Mutating a minibinder against a DUF2591 domain-containing protein

The target was a DUF2591 domain-containing protein from Candidatus Accumulibacter vicinus.

Target sequence: MKIKDLSGEALNYAVCVAEGNGGKLSTEGFVYYLHEGSEFLIFPDYLSWADGGPIIERECITITAYGEASDSPKNPDYWEACIHARDETIVMTGSSPLEAAMKCYVAYKIGDEVEIPEELR

Starting minibinder: GERPSIVVPKPGASPSAYEAAAEEVEDNPEEAAKRVLVEMFGATEEEVEENEEELERELEELEEEVSKEGDEYSKGILKLIRALREAVRRARQ

In silico complex, binder last:
Amino acid sequence: MKIKDLSGEALNYAVCVAEGNGGKLSTEGFVYYLHEGSEFLIFPDYLSWADGGPIIERECITITAYGEASDSPKNPDYWEACIHARDETIVMTGSSPLEAAMKCYVAYKIGDEVEIPEELR
Amino acid sequence: GERPSIVVPKPGASPSAYEAAAEEVEDNPEEAAKRVLVEMFGATEEEVEENEEELERELEELEEEVSKEGDEYSKGILKLIRALREAVRRARQ
């Protein structure tokens, strides 16, 4: 599946894989993983600031809101995220800062495509 | 659907993790019991919602088997099984 087409739990799954945690699906279709340091199933939400924010900071992801024709601060047209790697600049867009940033991170770590479980397509 | 916020012990978790899950089931029996039964014990949502009498019988059999062991892990798991049985019993009312 193309990274540009990821959203929702499919994107969350792709980020979980990019983080090196792998990814399992609960019977209700939520991404989780097992970690040696936790006695509980971990249900990450990388489309939240709590889980996605540390990735943005760590990877130095640039985020830009586009919508200067719209002066409403709560209604930008779209968001752009950028990772400046040594040999290239990776650019993705999304409907939120987190969606754009997480797409950009997945593209940086995995490439242009990722295998997504059938349940998430 | 909502992402689970309820504590579900992973396989091989310590007794304290099972006790924490039991407390969560006691505090939120409808939602917490369903998640634990589905994710940890392999129940289907249909079984939890529609086959409560059979589910309660299976939990009783499991409780009996676990109670025979008597070790520290059995005590934690037993507390969780008892909380699950009570949640299923309440749902049948």

Every structure and binding effect described here was computed rather than measured.

Mutant 1. As for Gly1→Trp, Val8→Thr and Glu45→His, the binder ended up with weaker predicted binding than the starting design, which remained the template (the best design so far). The mutant could not be placed reliably on the target, so its contacts were unknown. In the template, Val8 lay in a strand, resting against target Leu41 and hydrogen-bonding to it backbone to backbone. Threonine has a similar shape but brings a polar hydroxyl to that greasy contact. This might have hurt, as might the bulky tryptophan replacing Gly1 near target Phe30 or the histidine beside target Glu28.

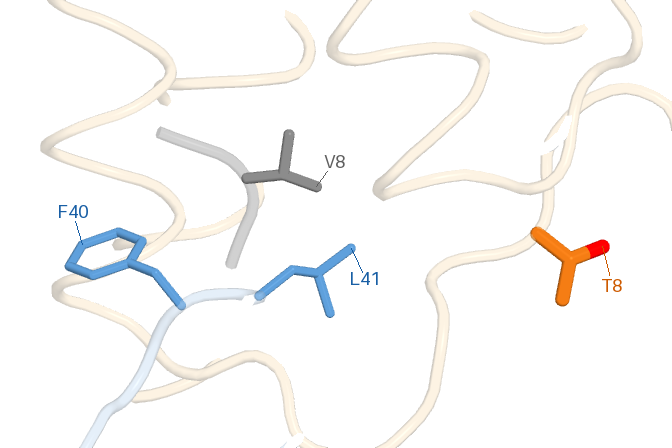
Val8→Thr overlaid on the template's pose near target Phe40 and Leu41, with the old side chain gray, the new one orange and target residues blue. Dashes in these pictures mark polar contacts in a single prediction; the text counts only contacts that most of the models share.

Mutant 2. Pro4→Gly, Lys10→Leu and Glu45→Leu were scored together, and the predicted verdict was beneficial, making this the new template. In the binder's third helix, Leu45 removed a negative charge from beside target Glu28 and reached target Phe30 as well. In a loop, Leu10 gave up the lysine's hydrogen bonds to the backbone of target His35 and Ser38, but kept the backbone bond to target Glu39 and added nonpolar contact with target Leu34 and Leu41. Gly4 lost the proline's hold on target Phe30 and Phe43, and the pose shifted. Binder Arg3 lost contacts, including its salt bridge to target Glu9, while binder Ser5 gained hydrogen bonds to target Asp51 and binder Ile6 paired its backbone with target Phe43. Less repulsion and longer strand pairing plausibly helped, though no single mutation could be credited.

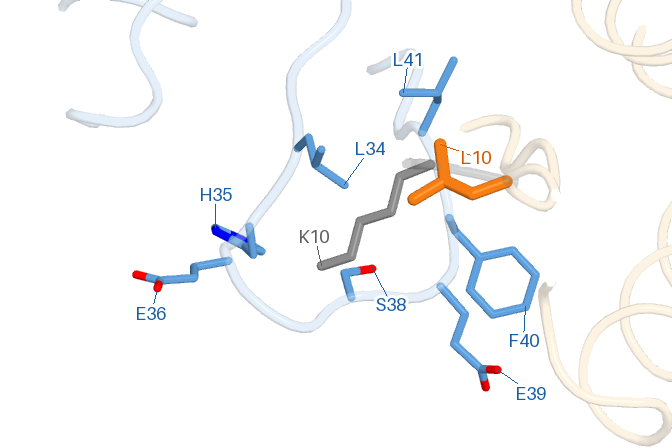
Lys10→Leu among target Leu34, His35, Ser38, Glu39, Phe40 and Leu41.

Mutant 3. It seemed that Leu45→His left predicted affinity lower, and the template was kept. Leucine had nestled against target Glu28 and Phe30, whereas histidine only grazed Glu28. This lone mutation suggested that the site suited a branched, nonpolar side chain better than a flat, polar ring.

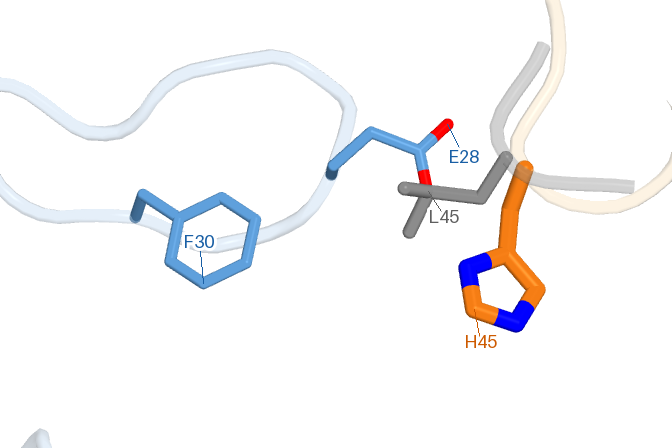
Leu45→His beside target Glu28 and Phe30.

Mutant 4. With Ala43→Phe, the binder ended up binding better in the prediction, and the mutation was carried forward. Neither side chain at this binder loop position made lasting contact with the target, so the contacts did not explain the gain.

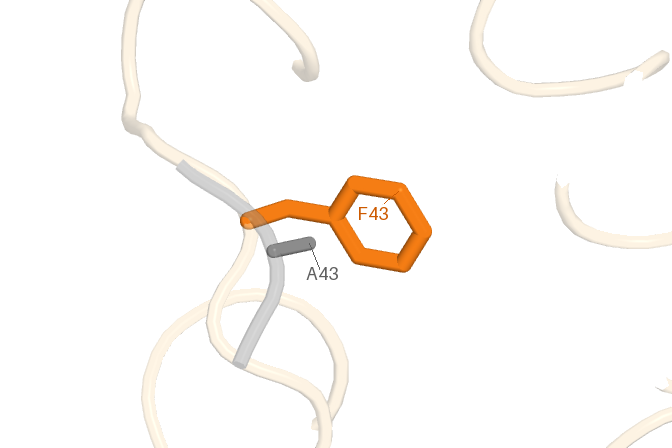
Ala43→Phe, with no target residue close enough to be drawn.

Mutant 5. For Val38→Ile with Leu62→Glu, the computed verdict was inconsequential, and the template stood. In the second helix, isoleucine leaned on target Glu28 as valine had, while position 62 in the fourth helix stayed clear of the target. Binder Leu45 lost its packing against target Glu28 and Phe30 at no evident net cost, a reminder that a contact can vanish without changing the overall prediction.

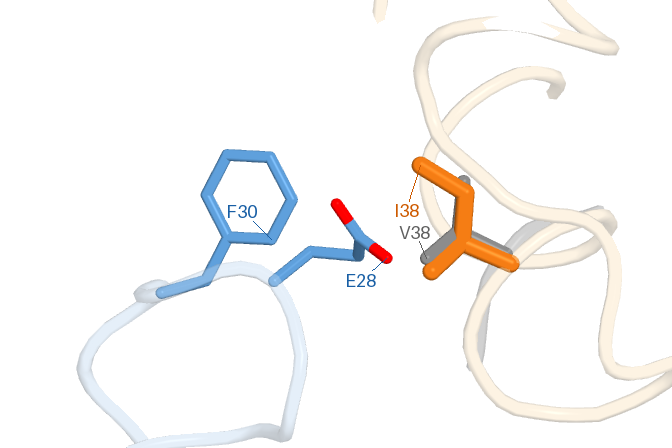
Val38→Ile near target Glu28 and Phe30.

Mutant 6. It appeared that Glu2→Ser, Arg3→Gly and Val7→Asn left predicted affinity far lower, and the set was dropped. No dependable model of the complex emerged. In the template, Glu2 had only brushed target Ser48, Trp49 and Ala50, and Arg3 only target Ala50, while Val7 rested on target Phe40. Taken alone, this mutant could not show which mutation mattered.

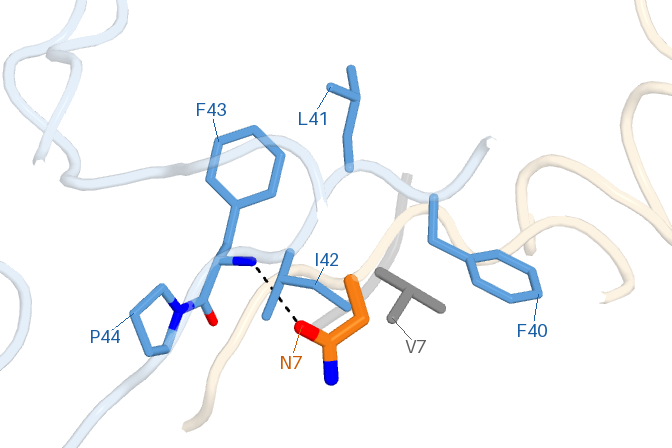
Val7→Asn beside the target stretch from Phe40 to Pro44.

Mutant 7. As for Arg3→Gly and Val7→Asn with Glu2 retained, the binder ended up with better predicted binding and became the template. Asn7 lay against target Phe40 as valine had, so this strand position could accept a polar side chain. Gly3 skimmed target Ser48 and Ala50, and may have let the tail settle more easily. The comparison singled out Glu2→Ser as the damaging mutation in mutant 6, at least alongside these two, although the glutamate's faint contacts did not explain why.

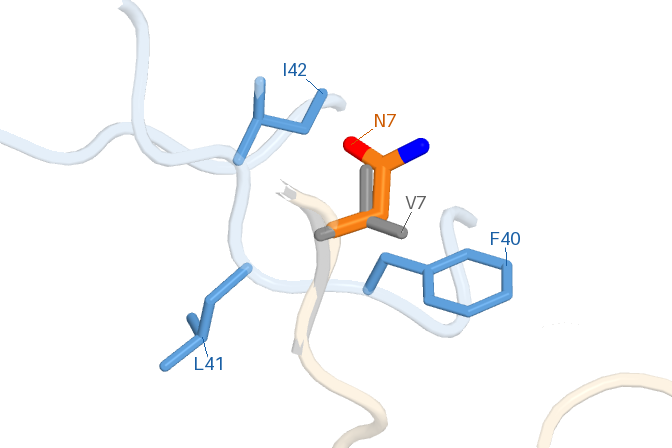
Val7→Asn next to target Phe40, Leu41 and Ile42.

Mutant 8. Asn51→Glu was scored next, with a predicted verdict of inconsequential, and was not kept. This binder loop position did not engage the target with either side chain, so the added negative charge presumably had little to attract or repel there.

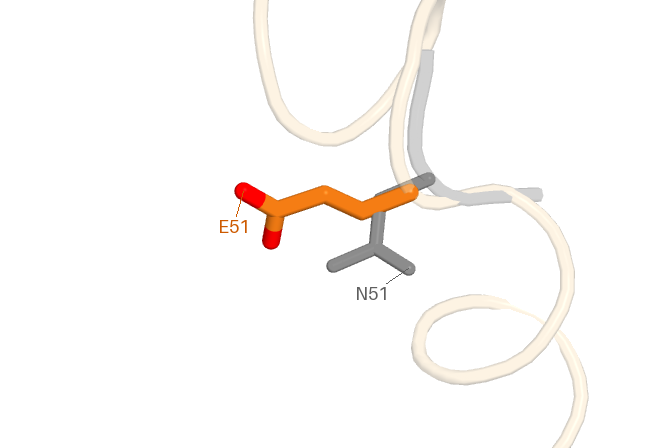
Asn51→Glu, with no target residue within drawing range.

Mutant 9. It seemed that Gly4→Pro, Leu10→Lys and Leu45→Glu left computed affinity far lower, so the template stayed. These mutations undid mutant 2, and the binder's placement became uncertain. Gly4 had been hydrogen-bonding through its backbone to target Ser48, an arrangement that proline's rigid ring might not allow. Charged side chains also replaced Leu10, which lay against target Leu34, Phe40 and Leu41, and Leu45, next to the acidic target Glu28. The result supported the earlier three mutations as a group.

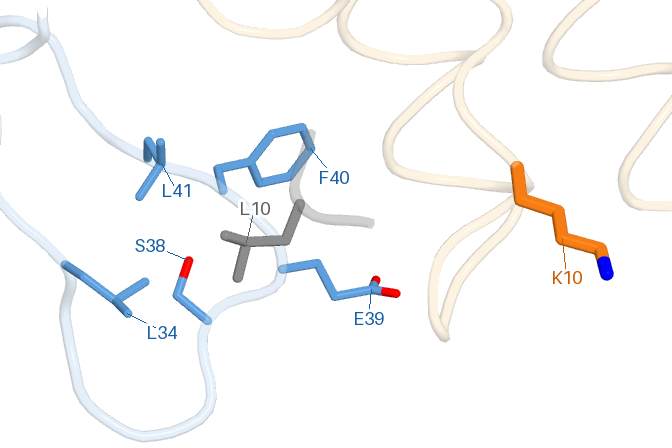
Leu10→Lys overlaid on the template's pose, with target Leu34, Ser38, Glu39, Phe40 and Leu41.

Mutant 10. With Gly4→Ala, Arg35→Asn and Glu39→Pro, the binder ended up far worse in predicted binding, and none was adopted. The model gave no trustworthy pose, and each mutation carried a risk. Alanine restricts backbone shapes open to glycine. Asparagine is much shorter than Arg35, which had lain against target Phe30 and Phe43. Proline tends to disrupt helices, and its side chain could not replace the hydrogen bond from binder Glu39, in the second helix, to target Ser26.

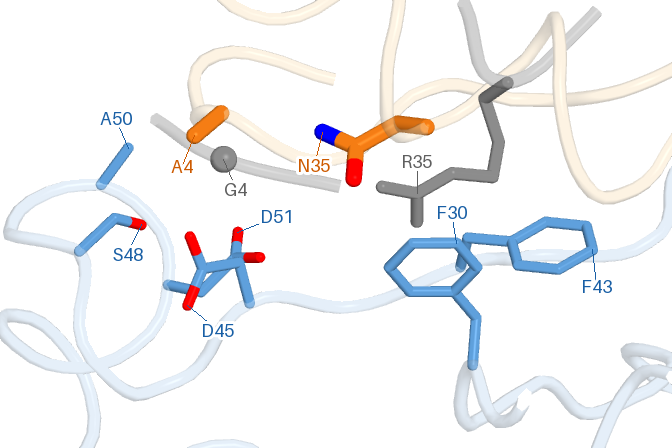
Gly4→Ala and Arg35→Asn with target Phe30, Phe43, Asp45, Ser48, Ala50 and Asp51.

Mutant 11. For Val8→Leu, Glu39→Tyr and Thr44→Arg, the predicted verdict was strongly detrimental, leaving the template unchanged. Leu8 kept the backbone bond to target Leu41 and the contact with target Phe43. Tyr39 preserved the hydrogen bond to target Ser26 and also touched target Phe43, while Arg44, in a loop, lost only the threonine's glancing contact with target Glu28. The contacts did not account for so large a drop, though the bigger side chains might have crowded the interface.

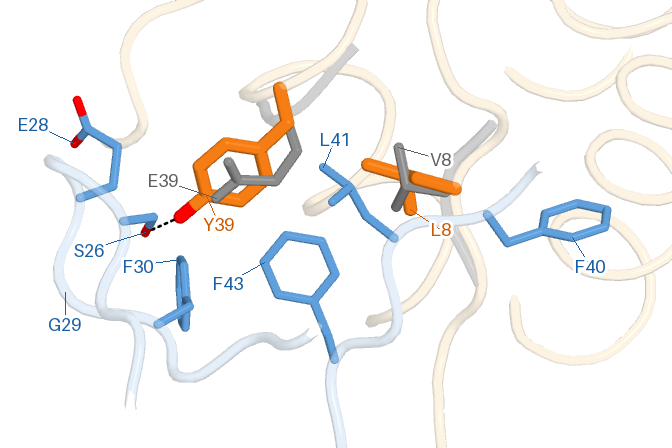
Glu39→Tyr and Val8→Leu near target Ser26, Phe30, Leu41 and Phe43.

Mutant 12. It appeared that Glu39→Gln, Val48→Ile and Leu78→Ala left predicted affinity higher, and all three entered the template. Gln39 gave up the hydrogen bond to target Ser26 but now lay against target Leu41 as well as Phe43. A neutral amide is easier to bury than a carboxylate, which might have suited this nonpolar patch on an acidic target. Positions 48 and 78, in the third and fifth helices, stayed away from the target, but indirect contributions from them could not be excluded.

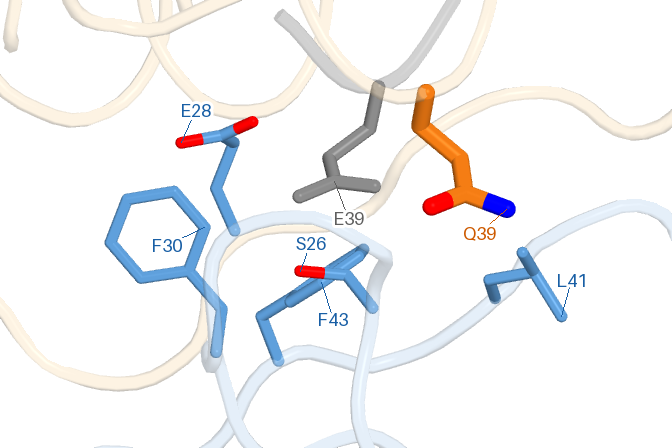
Glu39→Gln among target Ser26, Glu28, Phe30, Leu41 and Phe43.

Mutant 13. As for Ile6→Met, Arg35→Val and Leu45→Gly, the binder ended up with much weaker modelled binding, and the mutant was discarded. Met6 kept its backbone bond to target Phe43. Val35 still touched that ring but no longer reached target Phe30, and Gly45 lost both target Glu28 and Phe30. Elsewhere, the side-chain bond from binder Ser5 to target Asp51 disappeared, and binder Gln39 traded its contact with target Leu41 for a hydrogen bond to target Ser26. Uncovering Phe30 from both positions was one plausible cause.

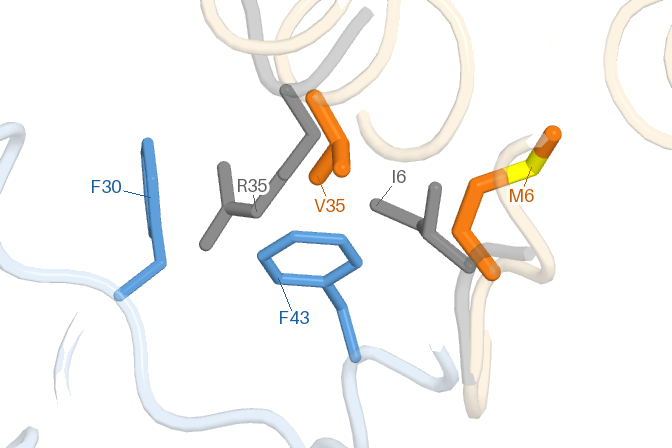
Ile6→Met and Arg35→Val beside target Phe30 and Phe43.

Mutant 14. Glu2→Tyr, Ser14→Gln and Ala17→Met were scored as a set, and the computed verdict was strongly detrimental, so the template held. No binding mode could be assigned with confidence. Ser14, in a loop, had hydrogen-bonded to target Glu39 through both backbone and side chain, while Ala17, in the first helix, sat against target Glu39 and Phe40. Longer side chains might not have fitted there. However, replacing Glu2 had already proved costly in the predictions, so the blame could not be divided.

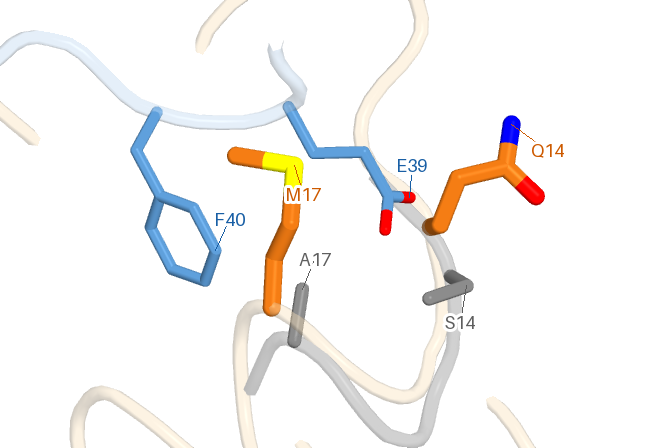
Ser14→Gln and Ala17→Met overlaid on the template's pose, beside target Glu39 and Phe40.

Mutant 15. It seemed that Gly1→Phe, Ser5→Arg and Ile6→Leu left predicted affinity far lower, and they went no further. Again the complex could not be modelled reliably. In the template, Gly1 bonded backbone to backbone with target Trp49, Ser5 held target Asp51 through its backbone and hydroxyl, and Ile6 paired with target Phe43. Extra bulk might have lifted this closely fitted tail away, and leucine favors a strand less than isoleucine does.

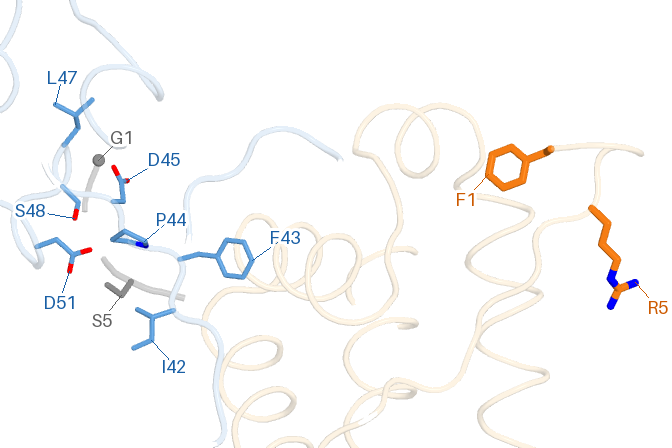
Ser5→Arg and Gly1→Phe overlaid on the template's pose, near target Phe43, Asp45, Ser48 and Asp51.

Mutant 16. With Val38→Lys alone, the binder ended up binding far worse in the prediction, and valine stayed. Lysine kept the contact with target Glu28 and even formed a salt bridge to it, while binder Leu45 lost its contact with target Phe30. That loss was unlikely to be the whole explanation, since mutant 5 had tolerated it. More probably, a long, charged side chain suited this spot less well than compact, nonpolar valine or isoleucine, and the salt bridge could not compensate.

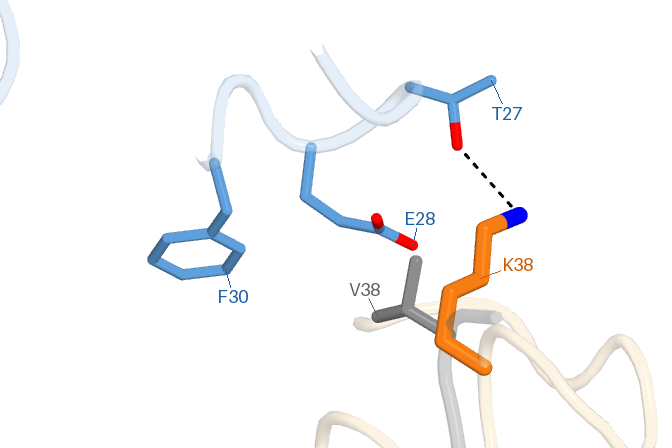
Val38→Lys near target Thr27, Glu28 and Phe30.

Mutant 17. For Ser5→Arg, Asn7→Val and Leu45→Tyr, the predicted verdict was strongly detrimental, and the template was retained. Arg5 kept the backbone bond to target Asp51 but lost the side-chain one, lying against target Ile42 and forming no salt bridge despite its charge. Val7 touched target Ile42 in addition to Phe40. Tyr45 stayed on target Glu28 but, like histidine before it, missed target Phe30. The changes at positions 5 and 45 echoed earlier setbacks, although none of the three was isolated.

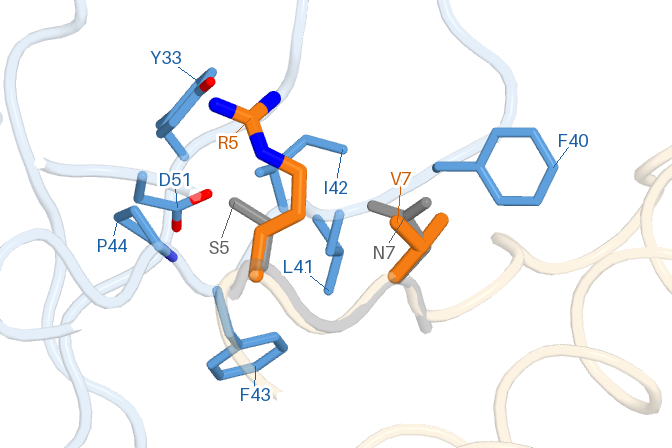
Ser5→Arg and Asn7→Val near target Phe40, Ile42, Phe43 and Asp51.

The best design overall was mutant 12, with a confidently modelled interface and far better predicted binding than the start. It carried Arg3→Gly, Pro4→Gly, Val7→Asn, Lys10→Leu, Glu39→Gln, Ala43→Phe, Glu45→Leu, Val48→Ile and Leu78→Ala.

Final sequence: GEGGSINVPLPGASPSAYEAAAEEVEDNPEEAAKRVLVQMFGFTLEEIEENEEELERELEELEEEVSKEGDEYSKGIAKLIRALREAVRRARQ

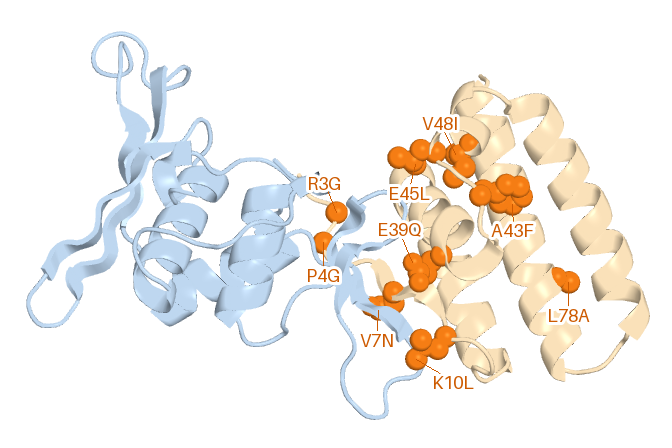
The final complex, with the target pale blue, the binder pale orange and side chains that differ from the start as orange spheres.

Against this target, the predictions favored a binder strand running along the target's exposed backbone, with binder Ile6, Val8 and Leu10 hydrogen-bonded to target Phe43, Leu41 and Glu39. Nonpolar side chains at binder positions 8 and 10 covered those target residues, while binder Asn7 and Pro9 rested on target Phe40. Small residues were favored on either side: binder Gly1, Gly4 and Ser5 against target Trp49, Ser48 and Asp51, and binder Ser14 and Ala17 against target Glu39. Much of this evidence came from grouped mutations.

On the binder's helices, the predictions favored a long Arg35 across target Phe30 and Phe43, a neutral Gln39 against target Leu41 and Phe43, a compact nonpolar residue at position 38 by target Glu28, and Leu45 bridging target Glu28 and Phe30. They also favored binder Glu2 and Phe43, for reasons the contacts did not reveal. They argued against bulk in the closely fitted tail and against glutamate or a ring at binder position 45. Nor did they reward simply adding positive charge opposite the target's acidic residues, even when a salt bridge formed.